# Designing a minibinder against a bacterial NADAR domain

A methionine on a strand-flanked stretch of loop is the landmark of this site on the target, a bacterial NADAR domain-containing protein. In the starting complex, lysine, tyrosine and tryptophan side chains from an 82-residue helical minibinder gathered around it. All structures and binding outcomes here were computed, and none was measured.

Target sequence: MHGGDNEKQIFFYEHEFYVFSNYSSFMLEWKGKLYPTSEHAYHSEKFEDETLKEQLRNTRSAHDSQRFANEHKDERRKDWDDIKLEIMKEILKTKVSQHPYVMKKLVESGDKELVEDSWRDDFWGWGPNKDGENHLGKLWMEVRRELVK

Starting binder: MSFLDRLLALARSSKGVREKKRRIGAAVAAVEKALGKRLSDRAEELLHRIQGKAYLYAWTGDPEIKREVERLYEEFERELAR

Computed backbone of the complex, before any changes:
């Protein structure tokens, strides 16, 4: 067992499965541009304005990209909530295709439930009360199932 | 030249970010191959964290990211010594 993991679940915020976090430093080629992390690519898709997208891409960290996106939330594309799950899934597939180490860890996770144990986010993760939707984990498990196929 | 010194030199070379990324990736791959089975799961994780932060250092030139690479490298060495 690794970190907070158990026989049925992997919590991928820290340690050997941190690769599933969008904050991990797996530089991503996305729609013809390099992004420092999956988080940068995800937040960039919130905007249609190329100046904002370029400023966001050049933030120093995943945390800074999130902060930038929050500071500019009034300029976010109106249909974001309709497309964010599909955008995230495509980013995860892209990350796997570009990083053999990410692929390796996804395969090694077997059939365990993948959980983002996020203190703040109960849509993408478990949230502060561990009852969140865990959409990031669910999308990773979808991507994993598609590899076996 | 140590693996760390090589990574830092590659990150600050006069090359563009894509070429720096390629060279840093090649240096990491060479270390993985040389270590083979001696590379524990923890050491392998640390190596890939080092690679990612080295890419960011190549992109930004940020001395704080350089220090993160150095801290990860120290942890990596300790892990190899176990």
């Amino acid at each position: 067992m690794h970190g907070g993991d158990n026989e049925k679940q992997i919590f991928f915020y820290e340690h050997e499965f941190y690769v599933f976090s969008n904050y991990s430093s797996f530089m991503l080629e996305w729609k013809g541009k390099l992004y420092p992390t999956s988080e940068h690519a995800y937040h960039s898709e919130k905007f249609e304005d190329e100046t904002l997208k370029e400023q966001l891409r050049n933030t120093r960290s995943a945390h800074d990209s999130q902060r930038f996106a929050n500071e500019h939330k009034d300029e976010r594309r109106k249909d974001w909530d309709d497309i964010k799950l599909e955008i995230m899934k495509e980013i995860l597939k892209t990350k796997v295709s570009q990083h053999p180490y990410v692929m390796k860890k996804l395969v090694e996770s077997g059939d365990k439930e993948l959980v983002e144990d996020s203190w703040r986010d109960d849509f993408w993760g478990w949230g502060p009360n561990k009852d969140g939707e865990n959409h990031l984990g669910k999308l990773w498990m979808e991507v994993r199932r598609e590899l076996v196929k | 030249m140590s693996f760390l010194d090589r990574l830092l030199a590659l990150a600050r070379s006069s090359k563009g970010v894509r070429e720096k990324k390629r060279r840093i990736g090649a240096a990491v791959a060479a270390v993985e191959k040389a270590l083979g089975k001696r590379l524990s799961d923890r050491a392998e994780e640390l190596l890939h964290r080092i690679q990612g932060k080295a890419y960011l250092y190549a992109w930004t030139g940020d001395p704080e990211i350089k220090r993160e690479v150095e801290r990860l490298y120290e942890e990596f060495e300790r892990e190899l010594a176990r």

That methionine was the target's Met27. The binder's third helix supplied most of the interface, running from the target's Glu16, Tyr18 and Tyr101 past Met27 to Pro36 and Arg57. Each variant was made from the best design so far and compared with it. All mutations were in the binder.

## Trp59Ile and Ile65Ser

Trp59, on the third helix, lay against the target's Met27, Leu34, Tyr35, Pro36 and Arg57, while Ile65, on the fourth, grazed its Arg60. So here's the deal with this variant: it was predicted to bind far worse. No reliable binding arrangement emerged. Isoleucine probably could not cover the same surface as an indole ring, though Ile65Ser may have contributed.

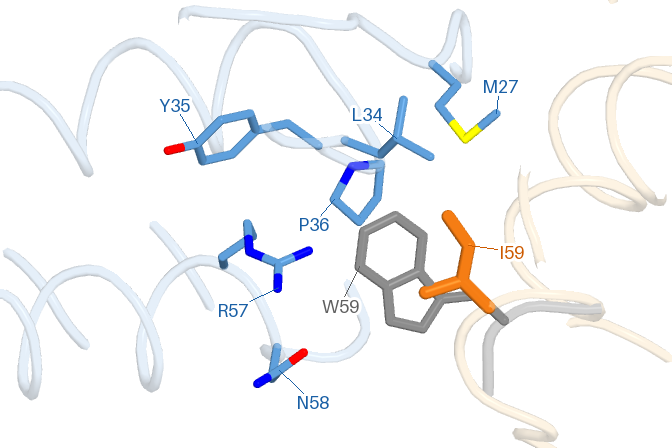
Trp59Ile, with the old side chain gray, the new one orange and target residues, including Met27, Leu34 and Pro36, blue. Only one of the repeated predictions is pictured each time, with dashes for its possible hydrogen bonds; only those that persist from model to model count as bonds in the text.

## Ala34Ser

Ala34, on the second helix, had no consistent contact with the target. The predicted effect of serine here was to leave binding about as it was. Serine made no steady contact either, which probably explains the indifference, although the binder's Arg18 gained a hydrogen bond to the backbone of the target's Gly32. The mutation was not kept.

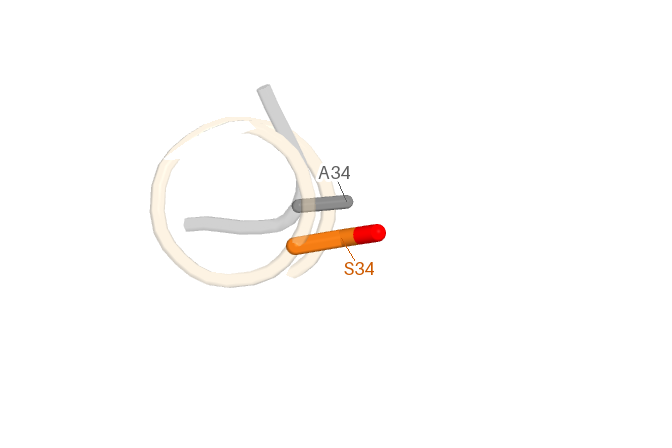
Ala34Ser, with no target residue near enough to be drawn.

## Tyr55Gln

Tyr55, on the third helix, rested on the target's Met27. The model estimated that glutamine greatly diminished binding. The variant could not be placed with confidence. Aromatic rings pair well with methionine, and this particular design may have had too little grip elsewhere to spare that pairing.

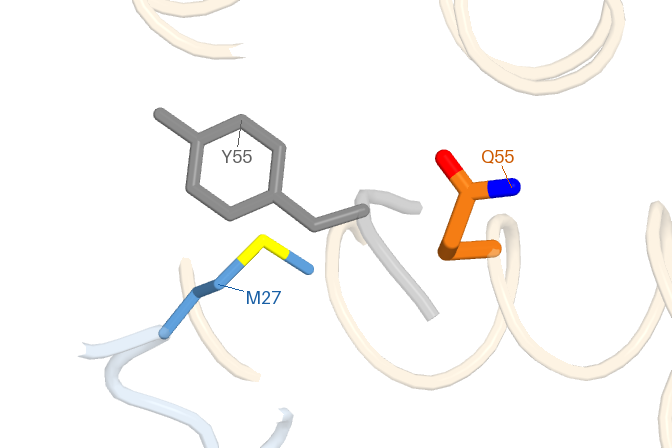
Tyr55Gln laid onto the earlier design's pose, beside the target's Met27.

## Leu56Gly

One position along, Leu56 touched the target's Pro36. Glycine rendered the binder much less potent in the prediction. It only brushed the target's Ser25, and the binder's Arg18 and Glu45 lost their contacts with the target's Leu34 and Tyr18, respectively. Glycine removes nonpolar surface and tends to loosen helices, so both effects may have counted.

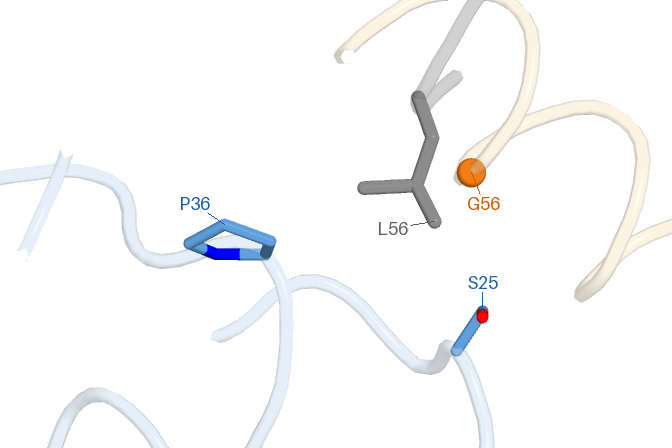
Leu56Gly near the target's Ser25 and Pro36.

## Trp59Arg

This variant changed only Trp59, the ring spanning the target's patch from Met27 to Arg57. Here's the deal with arginine: predicted binding was far worse. There was no trustworthy complex to inspect. A flexible cation was likely a poor fit for a largely nonpolar patch bordered by the target's own Arg57.

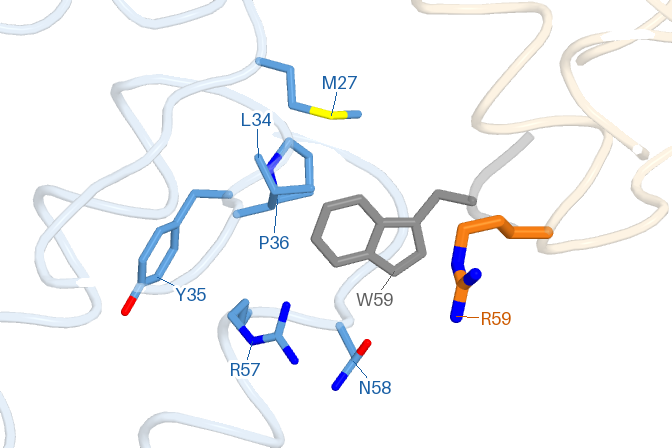
Trp59Arg laid onto the earlier design's pose, among the target's Met27, Leu34, Tyr35, Pro36 and Arg57.

## Glu44Ile and Tyr55Leu

Glu44, early in the third helix, leaned on the target's Tyr101 and formed a salt bridge with its Lys104, while Tyr55 covered its Met27. Computed effect of the pair: sharply weakened binding. The binder found no dependable position. Isoleucine cannot form a salt bridge and leucine offers less surface than tyrosine, but the two effects could not be separated.

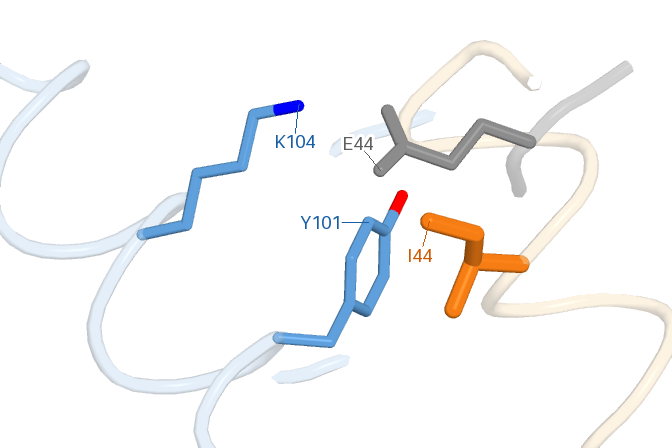
Glu44Ile laid onto the earlier design's pose, beside the target's Tyr101 and Lys104.

## Gly52Asn

Gly52, midway along the third helix, made glancing contact with the target's Ser25. The model estimated that asparagine diminished binding by a wide margin. Yet it touched the target's Ser25 and Phe26, and the binder's Asp62 settled against the target's Arg60. These added contacts did not explain the loss. Possibly the helix passed too close to the target to take a side chain comfortably.

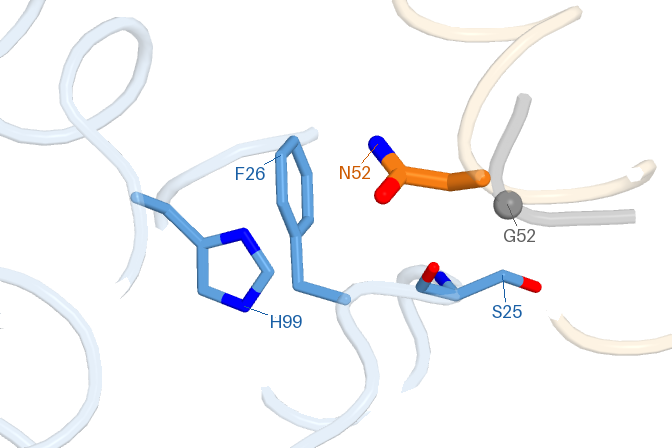
Gly52Asn near the target's Ser25, Phe26 and His99.

## His48Leu and Asp62Glu

His48, on the third helix, sat against the target's Tyr101, and Asp62, in the following loop, formed a salt bridge with its Arg60. Together the mutations were expected to make the binder far less potent. The modelled placement was unreliable. Losing histidine's flat ring may have hurt, as may lengthening the acid.

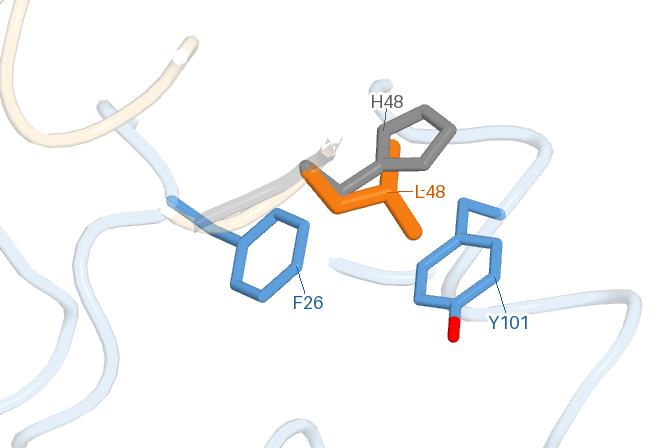
His48Leu laid onto the earlier design's pose, near the target's Phe26 and Tyr101.

## His48Asp

Here His48, the partner of the target's Tyr101, changed alone. So here's the deal with aspartate: it was predicted to bind much worse. Again no convincing complex formed. Neither aspartate nor leucine offers a ring, which suggested that the target's tyrosine favored a flat partner.

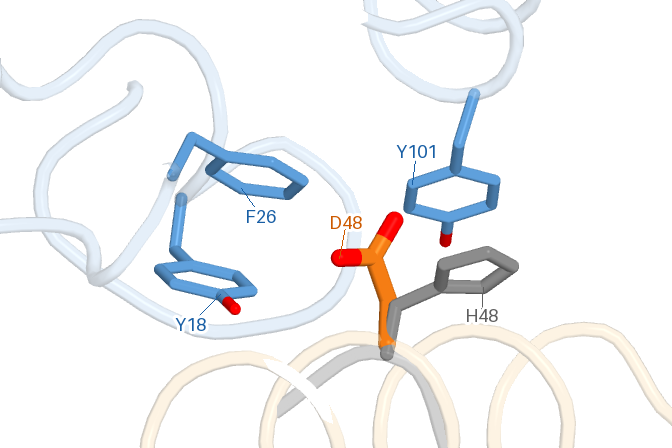
His48Asp laid onto the earlier design's pose, near the target's Tyr18, Phe26 and Tyr101.

## Glu45Arg

Glu45, on the third helix, contacted the target's His15, Glu16 and Tyr18 and hydrogen-bonded to the Glu16 backbone. Predicted effect of reversing its charge: greatly weakened binding. Arginine kept only the Glu16 contact, while the binder's Arg49 left the target's Tyr18 and Trp59 left its Tyr35. Covering this patch apparently mattered more than offering Glu16 an opposite charge.

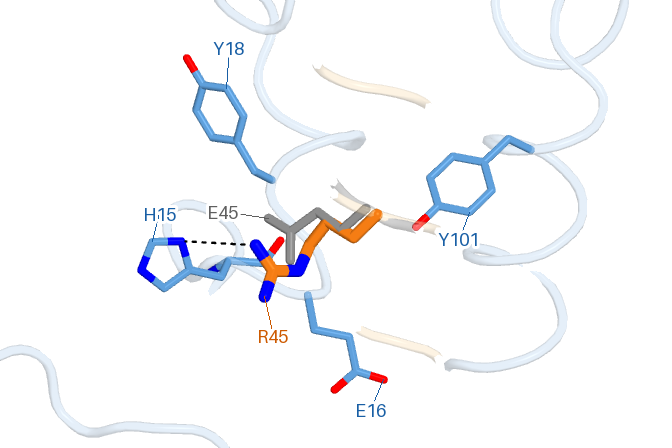
Glu45Arg near the target's His15, Glu16 and Tyr18.

## Glu45Tyr

The same Glu45, lying across the target's His15, Glu16 and Tyr18, next became an aromatic residue. The model estimated that tyrosine boosted binding, and this became the best design so far.

Tyr45 kept those neighbors, though without the backbone hydrogen bond. The binder's Asp62 gained packing against the target's Arg60, and Trp59 lost contact with its Tyr35. The ring probably suited the target's histidine and tyrosine, while also removing a negative charge from beside Glu16.

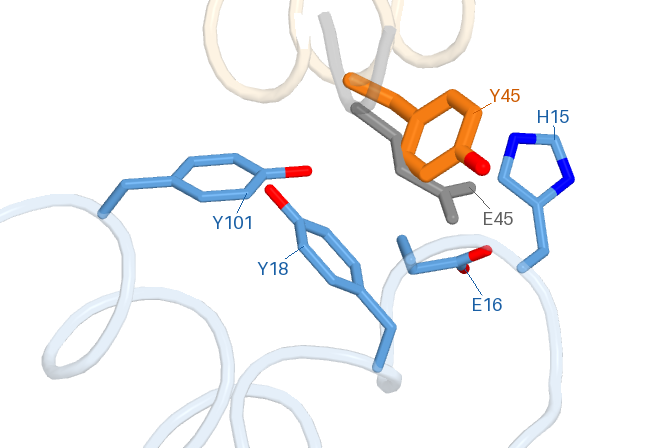
Glu45Tyr near the target's His15, Glu16 and Tyr18.

## Tyr55Gln and Thr60Asn

In the design now carrying Tyr45, Tyr55 lay on the target's Met27, and Thr60, at the end of the third helix, skimmed the target's Arg60. This pair rendered the binder more potent in the prediction, and both mutations were carried forward.

Gln55 still rested on Met27, and Asn60 hydrogen-bonded to the backbone of the target's Arg60. Tyr55Gln alone had fared very badly in the starting design, so context mattered. Tyr45, Asn60 or both may have steadied the complex enough to accommodate glutamine. Neither new mutation could be credited separately.

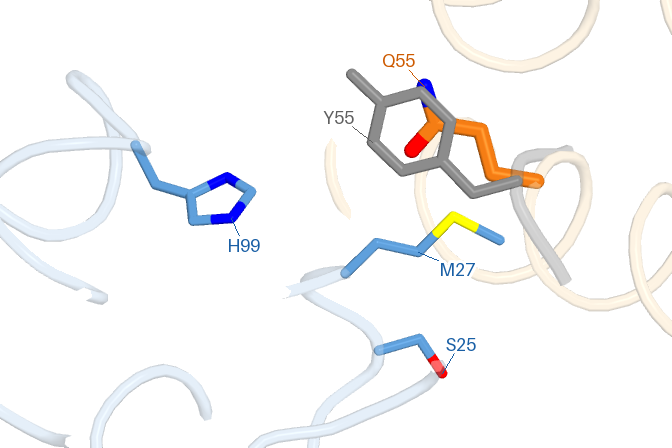
Tyr55Gln near the target's Ser25, Met27 and His99.

## Arg18Gln and Tyr45Phe

The binder's Arg18, on the second helix, formed a salt bridge with the target's Glu29 and lay along its Leu34. Tyr45 covered the target's His15, Glu16 and Tyr18. Here's the deal with this pair: computed binding was far worse.

Gln18 made a hydrogen bond to Glu29 but left Leu34. Phe45 lost the target's Tyr18, and Gln55 came off its Met27. The missing charge, the missing hydroxyl or both could have been responsible.

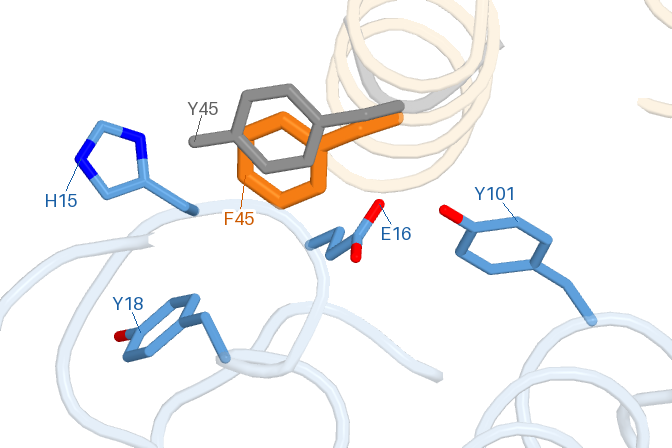
Tyr45Phe near the target's His15, Glu16 and Tyr18.

## Lys21Phe and Trp59Arg

Lys21, on the second helix, reached the target's Met27 and Leu34, sharing them with Trp59, which also touched Tyr35, Pro36 and Arg57 on the target. Predicted effect of changing both: severely weakened binding. No credible placement was found. Trp59Arg had been very damaging alone in the starting design, so this said little about Phe21 beyond its not offsetting the loss.

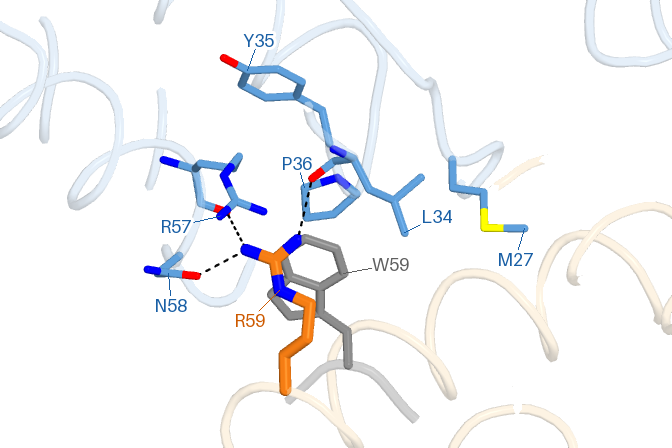
Trp59Arg among the target's Met27, Leu34, Tyr35, Pro36 and Arg57.

## Arg18Met and Tyr45Phe

Again the changes fell on Arg18, partner of the target's Glu29 and Leu34, and Tyr45, which faced its His15, Glu16 and Tyr18. The model estimated that binding was greatly diminished.

Met18 touched both Glu29 and Leu34 but could form no salt bridge. Phe45 and the binder's Arg49 both left the target's Tyr18, and Gln55 lost Met27, although Leu56 regained the target's Pro36. Both Phe45 variants also lacked the Arg18 charge, so the hydroxyl's own value stayed unresolved.

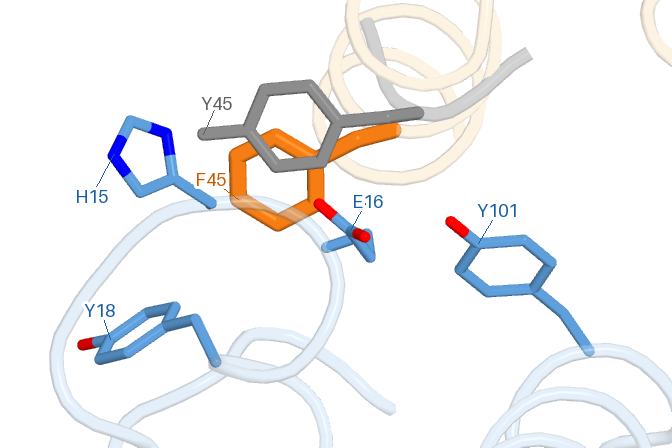
Tyr45Phe, from the variant with Arg18Met, near the target's His15, Glu16 and Tyr18.

## Tyr45Glu and Gln55Leu

Tyr45 spanned the target's His15, Glu16 and Tyr18, and Gln55 lay against its Met27. Replacing both was expected to render the binder less potent, and the variant was not kept.

Glu45 missed the target's His15, and Leu55 scarcely reached Met27, though the binder's Val17 moved onto that methionine. The drop fit the earlier preference for tyrosine over glutamate, but leucine's poorer contact may have added to it.

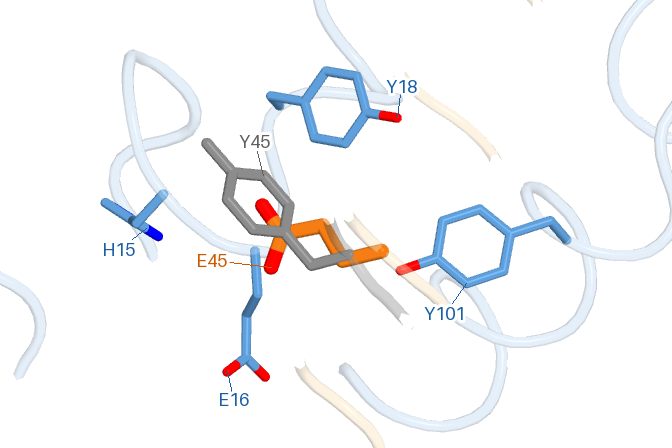
Tyr45Glu near the target's His15, Glu16 and Tyr18.

## The final design

The best design overall carried Glu45Tyr, Tyr55Gln and Thr60Asn. It was predicted to bind far better than the start, with a confidently modelled interface.

Final binder: MSFLDRLLALARSSKGVREKKRRIGAAVAAVEKALGKRLSDRAEYLLHRIQGKAQLYAWNGDPEIKREVERLYEEFERELAR

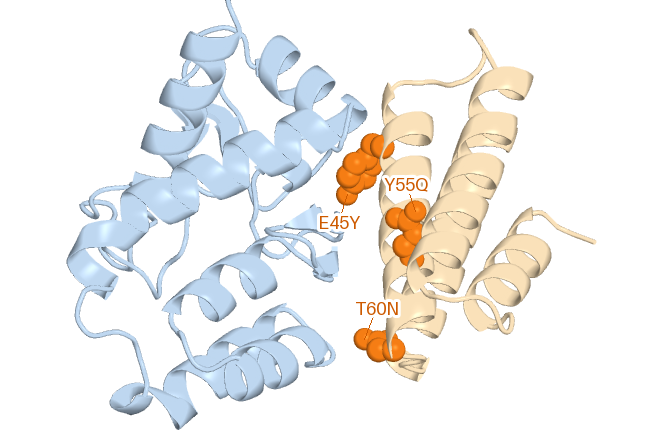
The whole final complex, with the target pale blue, the binder pale orange and side chains that differ from the start as orange spheres.

## What this target wants from a binder

The predictions favored rings at the binder's main contact points: Trp59 over the target's Met27, Leu34, Tyr35, Pro36 and Arg57, His48 against its Tyr101, and Tyr45 across its His15, Glu16 and Tyr18. At position 55, glutamine was favored only alongside Tyr45 and Asn60, the latter bonding to the target's Arg60 backbone.

The best design also kept Arg18 paired with the target's Glu29, and Glu44 with its Lys104. Val17 and Lys21 rested on the target's Leu34, and Arg49 on its Tyr18. None of these positions was changed alone, so their individual importance remained uncertain.

The predictions argued against arginine at binder positions 45 and 59, aspartate at 48, asparagine in place of Gly52, and glycine in place of Leu56. Phe45 and Leu55 also fared poorly, though only ever in company with other mutations.